# Reshaping an antibody against an RlpA family lipoprotein

A helical glutamate, touched by both chains of the starting antibody Fv, marks this site on a septal ring lytic transglycosylase RlpA family lipoprotein from Nitriliruptoria.

Target: MPRPGRQDNTGRGGSARVRGRRTACGTVFDPAELTLASRELKCGTRVRITGPTAASVDATVTDWAPAEWTGRRFDLSQATFESIHHLGAGVIDVTVTVRD

Starting antibody: VH: EVQLQESGPSLVKPSQTLSLTCSVTGDSITNGKWSWIRKFPGNKLEYMGYINSGGTTVYHPSLKSRISITRDTSKNQYYLQLNSVTTEDTATYYCASLIKGVWGAGTTVTVSS VL: DIVLTQSPATLSVTPGDSVSLSCRASQSIGDVLHWYQQKSHESPRLLIKYASYSASGIPSRFSGSGSGTDFTLSINSVETEDFGMYFCQQRYGYIYTFGGGTKLEIK

Predicted complex (target, then binder):
């Protein structure tokens, strides 16, 4: 089921330590890289993410999350989020499509 | 590697429309967010606005009545139009992908009779 | 608009000095604050992204800190090529803004 749901920016925001954290896929998290976390998609999957204003961006799955209790299906890096909506919105609805 | 290049006239008369082109190579303008920024004499930067991958634009409120940002996806170019210019619009104009940290070289436009 | 206030406006230093440049936002912007260097007749060069993350290829003598409303760019042991303008930029709001700049010049 490649079609996505809501996306929340808050899971990956804003601390100086974030650069050094390793992801579930074994990469080092960088908020400026075009990345996302997914419970469903495999590490390294290339996707196109479309936001509420029909803006889109290509990104790579690099982490497992967010937890289901959060109500979010995806967490986007700050750069990925900013590509499709302003960061001040916090949480937006997105559609994630696997790229061929 | 992503590269941006501005082109257009270096001199525009007051009350005319300033028209600039940004040519993008190394990435598609249907991906991400594409900006226009200008630097005034005196080293002040102003963010003018952007066009996103879906063609939606956002403009600085002070320019909203005069500015238009458009694109041609088949040429991988996006454009700036600024209507009714005055000498206060004299500046160096940059196109940029701010998220990728890439700027064009800039083009200086003088508004003078 | 989110206003960014940079201080000082001008900073005169000798190569080898260490300096700090301030940027203060009119409202909280989290860590969505970027620093640029601009030398005469060049385009802006990204130095620091998201308050504290070094851009690719930037010398380690440049570092950034802060969150919320108060941000600092630090240059440890200024080199002759570092003289020029420094701008902060926020990308939190629906429209982006720049600070007024700090000019770093040789004493």
């Amino acid at each position: 089921m490649p079609r996505p749901g809501r996306q929340d920016n808050t899971g990956r925001g804003g601390s100086a330590r974030v650069r050094g954290r390793r992801t579930a896929c074994g990469t080092v998290f960088d908020p400026a890289e075009l990345t996302l976390a997914s419970r469903e998609l495999k590490c390294g999957t290339r996707v196109r993410i479309t936001g509420p204003t029909a803006a889109s961006v290509d990104a790579t799955v690099t982490d497992w999350a967010p937890a289901e209790w959060t109500g979010r299906r995806f967490d986007l890096s700050q750069a990925t989020f900013e590509s499709i909506h302003h960061l001040g919105a916090g949480v937006i609805d997105v559609t994630v499509t696997v790229r061929d | 590697e992503v590269q941006l290049q501005e082109s257009g006239p270096s001199l525009v008369k007051p009350s005319q429309t300033l028209s600039l082109t940004c040519s993008v190579t190394g990435d598609s303008i249907t991906n991400g967010k594409w900006s226009w920024i200008r630097k005034f004499p005196g080293n002040k930067l102003e963010y003018m606005g952007y066009i996103n991958s879906g063609g939606t634009t956002v403009y600085h409120p002070s320019l909203k009545s005069r500015i238009s940002i458009t694109r041609d996806t088949s040429k991988n170019q996006y454009y700036l139009q600024l209507n009714s210019v005055t000498t206060e619009d004299t500046a160096t104009y940059y196109c940029a992908s701010l998220i990728k940290g890439v700027w064009g070289a800039g083009t200086t436009v003088t508004v003078s009779s | 608009d989110i206003v960014l206030t940079q201080s000082p406006a001008t900073l005169s230093v000798t190569p080898g000095d260490s300096v700090s440049l301030s940027c203060r936002a009119s409202q909280s912007i989290g860590d969505v604050l970027h620093w640029y260097q601009q030398k005469s007749h060049e385009s802006p060069r990204l130095l620091i992204k998201y308050a504290s993350y070094s851009a690719s290829g930037i010398p380690s003598r440049f570092s950034g800190s802060g969150s919320g409303t108060d941000f600092t760019l630090s240059i440890n042991s200024v080199e002759t090529e570092d003289f020029g303008m420094y701008f902060c930029q926020q990308r939190y709001g629906y429209i982006y803004t720049f600070g007024g700049g700090t000019k770093l010049e040789i004493k």

That glutamate is target E82; numbering runs sequentially along each chain, not by an antibody scheme. All structures and binding effects are predictions, and experiments might disagree. Each mutant is built from and compared with the incumbent, the best design so far.

## Mutant 1

Heavy-chain T56 grazes target T53. What does T56S do?

Result: Predicted binding is about the same, so the incumbent stays. Serine makes no steady contact, suggesting that threonine's methyl contributes little.

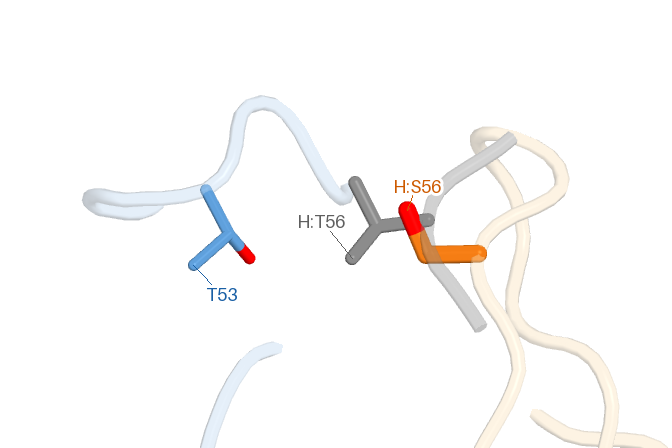
Heavy-chain T56S beside target T53, with the old side chain gray, the new orange and the target blue. In every panel, a dashed line is a polar contact in that particular model; a bond that most other predictions lack is treated as absent in the text.

## Mutant 2

Light-chain K49 rests against target A32, and light-chain Y53 against target R19 and P31. How do K49R and Y53F fare together?

Result: This mutant is expected to be a stronger binder and becomes the incumbent. The packing persists, and arginine adds a salt bridge to target D30. Either substitution could be responsible.

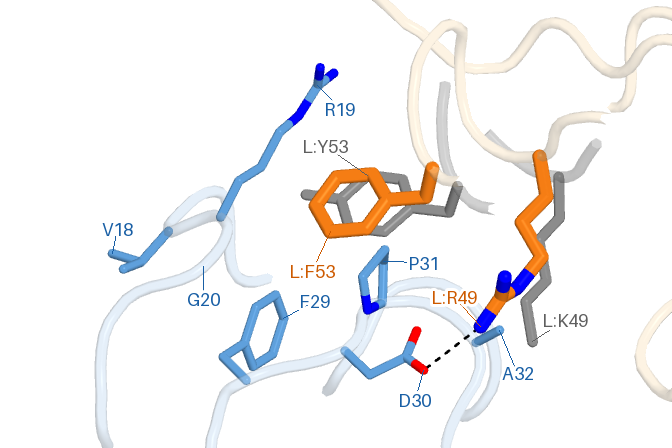
Light-chain K49R and Y53F near target R19, D30, P31 and A32.

## Mutant 3

Heavy-chain S53 hydrogen-bonds to target S56's backbone, light-chain D31 salt-bridges target R19, and light-chain V32 touches target L87. What follows from S53M, D31Y and V32Y?

Result: A weaker binder is expected, and the incumbent stands. Methionine meets target R48 and S56, and both tyrosines reach target Q78, perhaps too little compensation for the lost hydrogen bond and salt bridge.

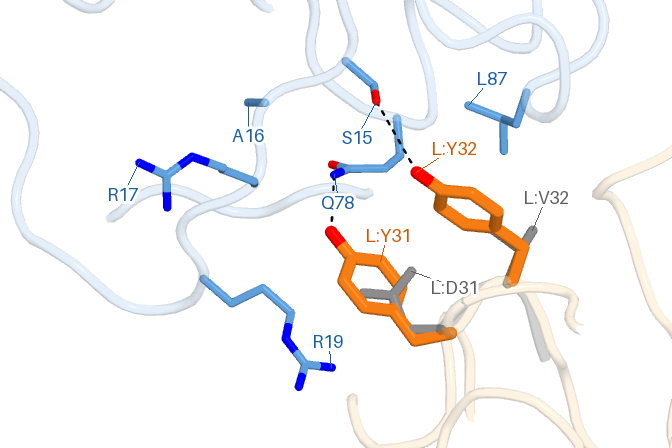
Light-chain D31Y and V32Y near target R19, Q78 and L87.

## Mutant 4

Heavy-chain G54 skims target A54, while light-chain Y92 lies against target L87 and G88. Do G54A and Y92F matter?

Result: Little change is predicted, so neither is kept. Alanine packs against target A54. Phenylalanine retains a backbone hydrogen bond to target G88, which needs no hydroxyl.

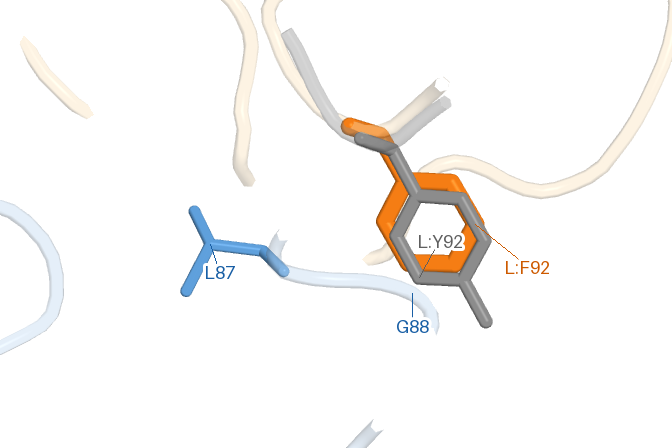
Light-chain Y92F beside target L87 and G88.

## Mutant 5

Light-chain R91, in CDR-L3, forms a salt bridge with target E82. What happens with R91Y?

Result: The mutant is expected to be a far weaker binder and is dropped. Tyrosine touches target E82 and H86, but the antibody shifts and loses contacts elsewhere. The charge pair probably helps anchor it.

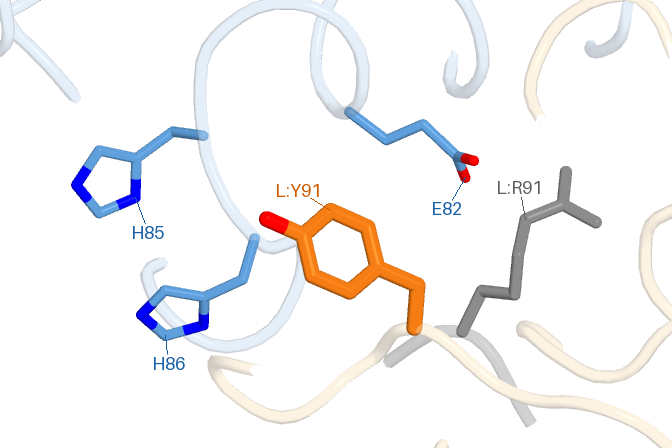
Light-chain R91Y near target E82, H85 and H86.

## Mutant 6

Heavy-chain N52 touches target A55, heavy-chain G54 skims target A54, and heavy-chain I99 covers target A79, E82 and S83. What about N52D, G54A and I99L?

Result: Expected to be a stronger binder, this becomes the incumbent. Aspartate makes only glancing contact, alanine meets target A54 and A55, and leucine keeps target E82 and S83. A snugger fit is plausible, but no substitution is isolated.

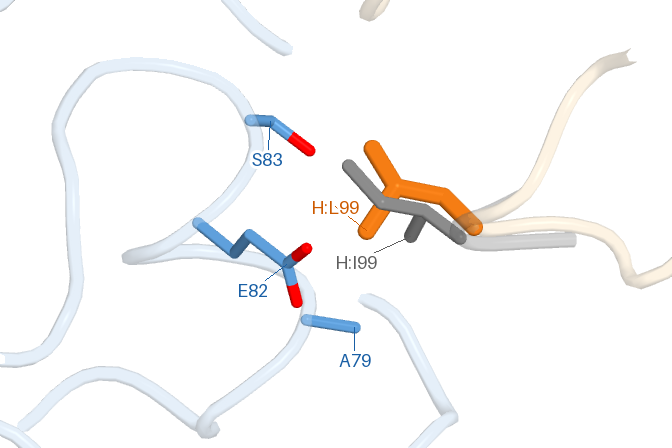
Heavy-chain I99L beside target A79, E82 and S83.

## Mutant 7

Heavy-chain D52 brushes target T53 and A55, light-chain F53 covers target R19, D30 and P31, and light-chain Y92 bonds to target G88's backbone. How do D52A, F53L and Y92R fare?

Result: A far weaker binder is expected, and all three are discarded. The antibody cannot be placed reliably, so contacts offer no explanation.

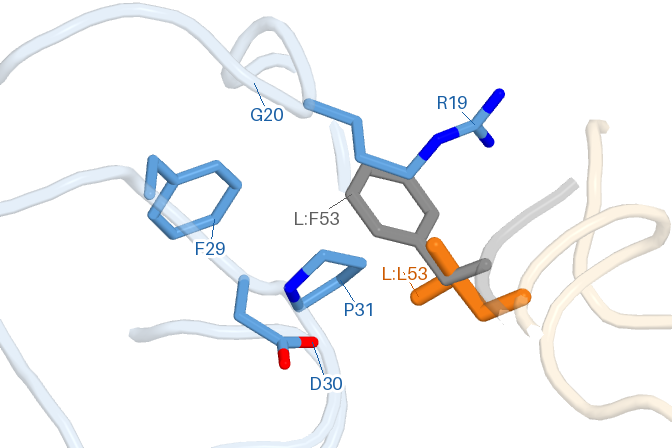
Light-chain F53L with target R19, D30 and P31.

## Mutant 8

Heavy-chain G32 lacks a steady contact, light-chain R49 touches target A32, and light-chain Y96 hydrogen-bonds to target E82. What do G32F, R49I and Y96R bring?

Result: The incumbent stays, as this is expected to be a weaker binder. Phenylalanine reaches target L34 and V57, isoleucine scarcely meets target A32, and arginine pairs with target E82. Heavy-chain L99 loses its helix packing, possibly displaced by the added bulk.

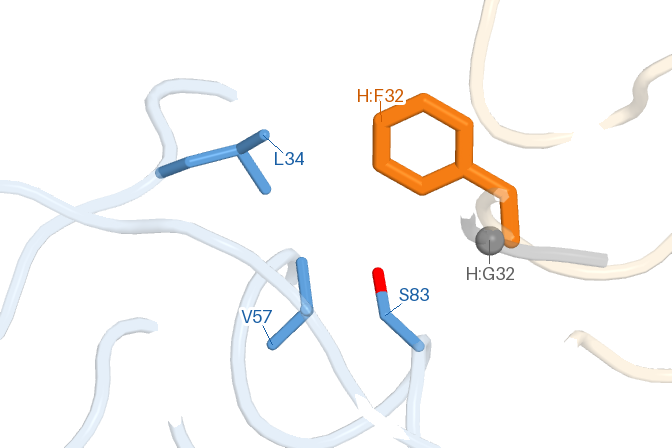
Heavy-chain G32F near target L34, V57 and S83.

## Mutant 9

Light-chain R49, a framework residue, now contacts only target A32. What does the reversal R49K do?

Result: Predicted binding holds level, and the incumbent keeps arginine. Lysine packs in the same place, so either long, positive side chain seems adequate.

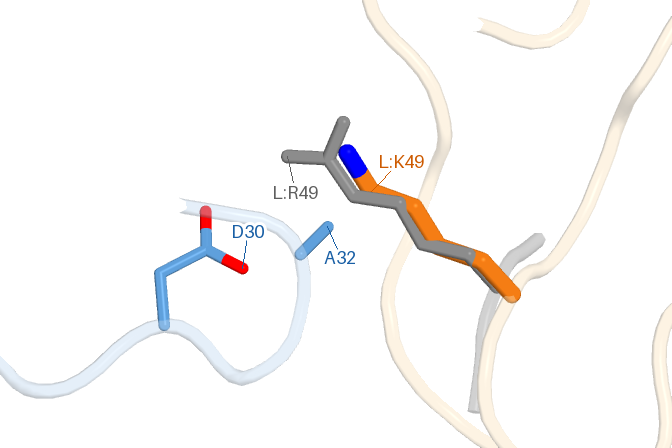
Light-chain R49K beside target D30 and A32.

## Mutant 10

Light-chain V32, in CDR-L1, leans on target L87. What is the effect of V32A?

Result: The mutant is expected to be a stronger binder and takes over. Alanine hardly reaches target L87, but light-chain D31 gains a hydrogen bond to target Q78, and light-chain Y50 gains packing against target A79. The smaller side chain may let its neighbors settle closer.

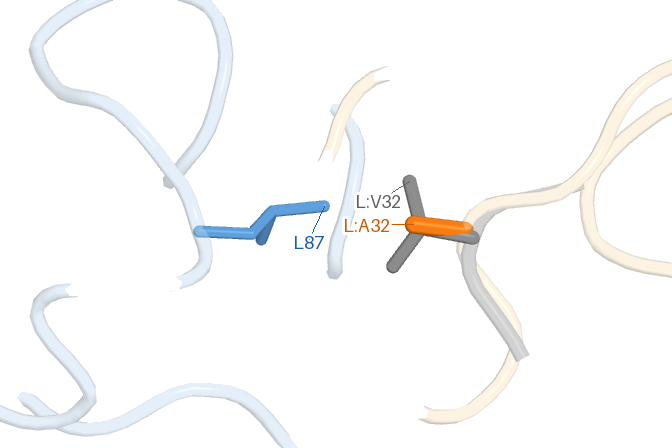
Light-chain V32A beside target L87.

## Mutant 11

Light-chain Y50 packs against target P31, A32, Q78 and A79 and hydrogen-bonds to E82; light-chain Y94 grazes target H86. What comes of Y50T and Y94L?

Result: This pair is expected to give a much weaker binder and is set aside. Leucine packs against target H86, but threonine only brushes target P31 and Q78. Losing light-chain Y50's contacts is the likelier cause.

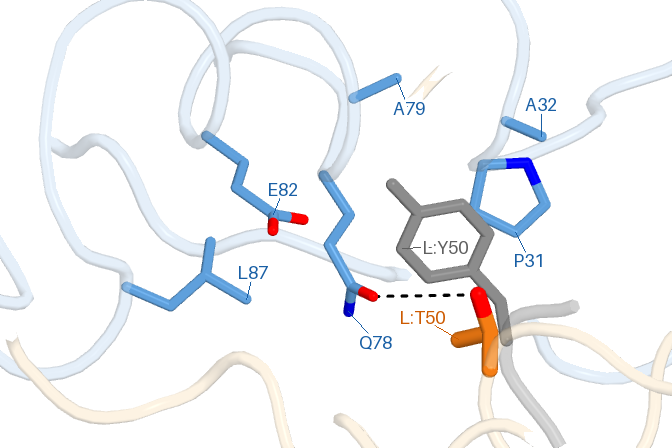
Light-chain Y50T near target P31, Q78 and E82.

## Mutant 12

Heavy-chain L99 sits on target A79, E82 and S83, and light-chain F53 on target R19, D30 and P31. How do L99P and F53Y compare?

Result: A weaker binder is expected, leaving the incumbent in place. Proline keeps only target E82, and tyrosine only target P31. The thinner packing probably outweighs new hydrogen bonds from CDR-H1.

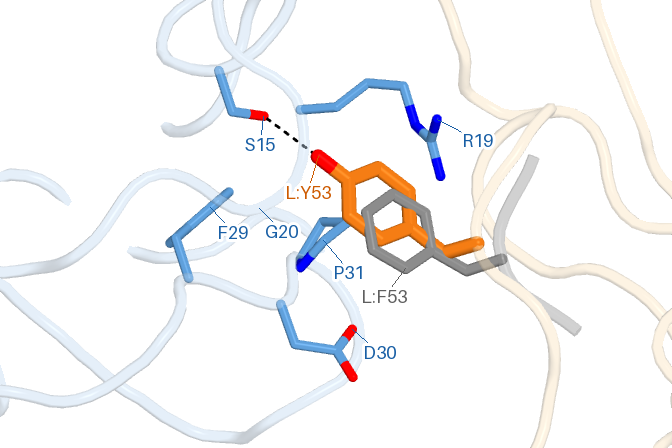
Light-chain F53Y near target R19, D30 and P31.

## Mutant 13

Light-chain Y50 and R91 both bond to target E82, while light-chain Y94 skims target H86. What happens with Y50F, R91P and Y94W?

Result: The mutant is expected to be a far weaker binder and is not kept. Phenylalanine retains most of its packing and tryptophan meets target H86, but both bonds vanish. A new salt bridge from heavy-chain K33 to target E82 apparently cannot replace them.

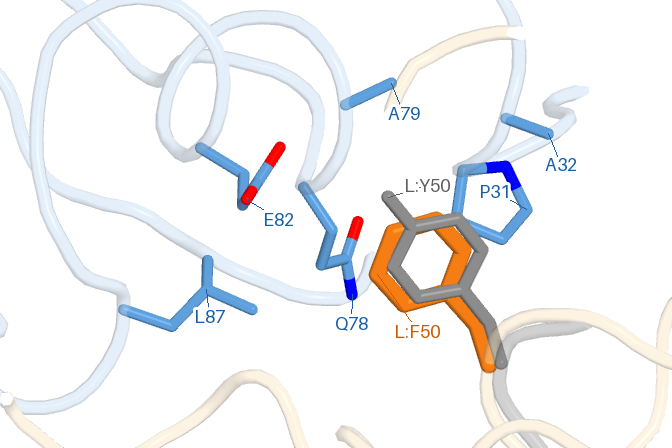
Light-chain Y50F near target P31, A32, Q78 and E82.

## Mutant 14

Light-chain Y50 spans the target's P31 loop and E82 helix. What does Y50N do alone?

Result: A much weaker binder is expected, so tyrosine stays. Asparagine touches target P31 and hydrogen-bonds to Q78, but seems too short to fill the space or reach target E82.

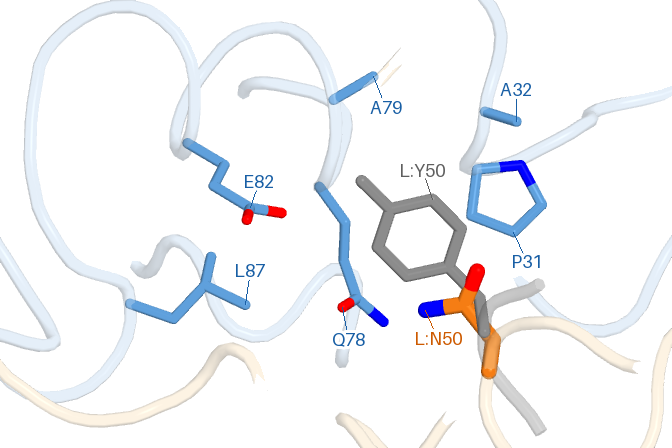
Light-chain Y50N near target P31, Q78 and E82.

## Mutant 15

Light-chain R91 pairs with target E82, and light-chain Y92 lies along target L87 and G88. What follows from R91K and Y92L?

Result: The incumbent remains, since this is expected to be a far weaker binder. Lysine keeps the salt bridge and leucine bonds to the backbones of target L87 and G88, although light-chain Y50 loses target A79. These contacts do not readily explain so large a drop.

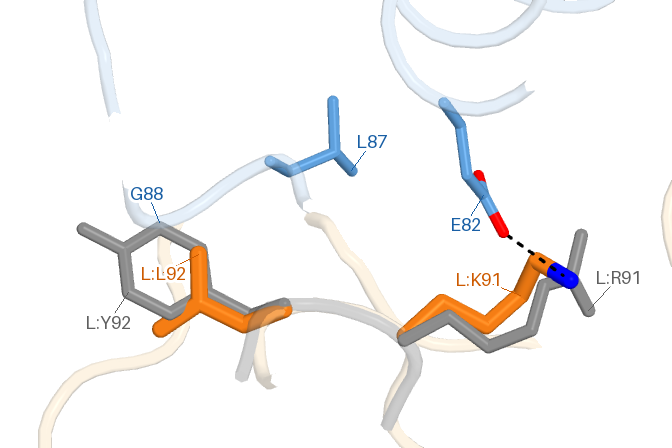
Light-chain R91K and Y92L beside target E82, L87 and G88.

## The final design

Mutant 10 is best overall and is expected to be a far stronger binder than the start. It carries heavy-chain N52D, G54A and I99L with light-chain V32A, K49R and Y53F.

Final antibody: VH: EVQLQESGPSLVKPSQTLSLTCSVTGDSITNGKWSWIRKFPGNKLEYMGYIDSAGTTVYHPSLKSRISITRDTSKNQYYLQLNSVTTEDTATYYCASLLKGVWGAGTTVTVSS VL: DIVLTQSPATLSVTPGDSVSLSCRASQSIGDALHWYQQKSHESPRLLIRYASFSASGIPSRFSGSGSGTDFTLSINSVETEDFGMYFCQQRYGYIYTFGGGTKLEIK

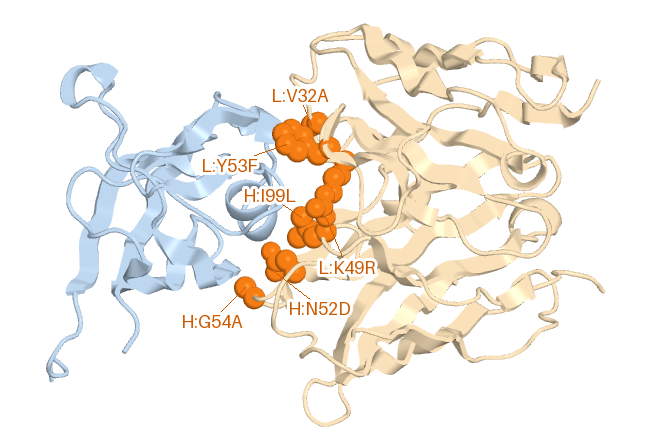
The final complex, with the target pale blue, the antibody pale orange and substituted side chains as orange spheres.

## What this target wants

The predictions favor engaging target E82 with arginine at light-chain 91 and tyrosine at light-chain 50, whose ring also bridges the target's loop and helix. They favor a small side chain at light-chain 32, and accept arginine or lysine at light-chain 49 and tyrosine or phenylalanine at light-chain 92. Leucine at heavy-chain 99 and phenylalanine at light-chain 53 supply packing, though their support comes only from combined substitutions.

Avoid shortening light-chain Y50 or replacing light-chain R91, where even lysine may not suffice. Be wary, too, of bulky residues that add contacts at the expense of existing ones.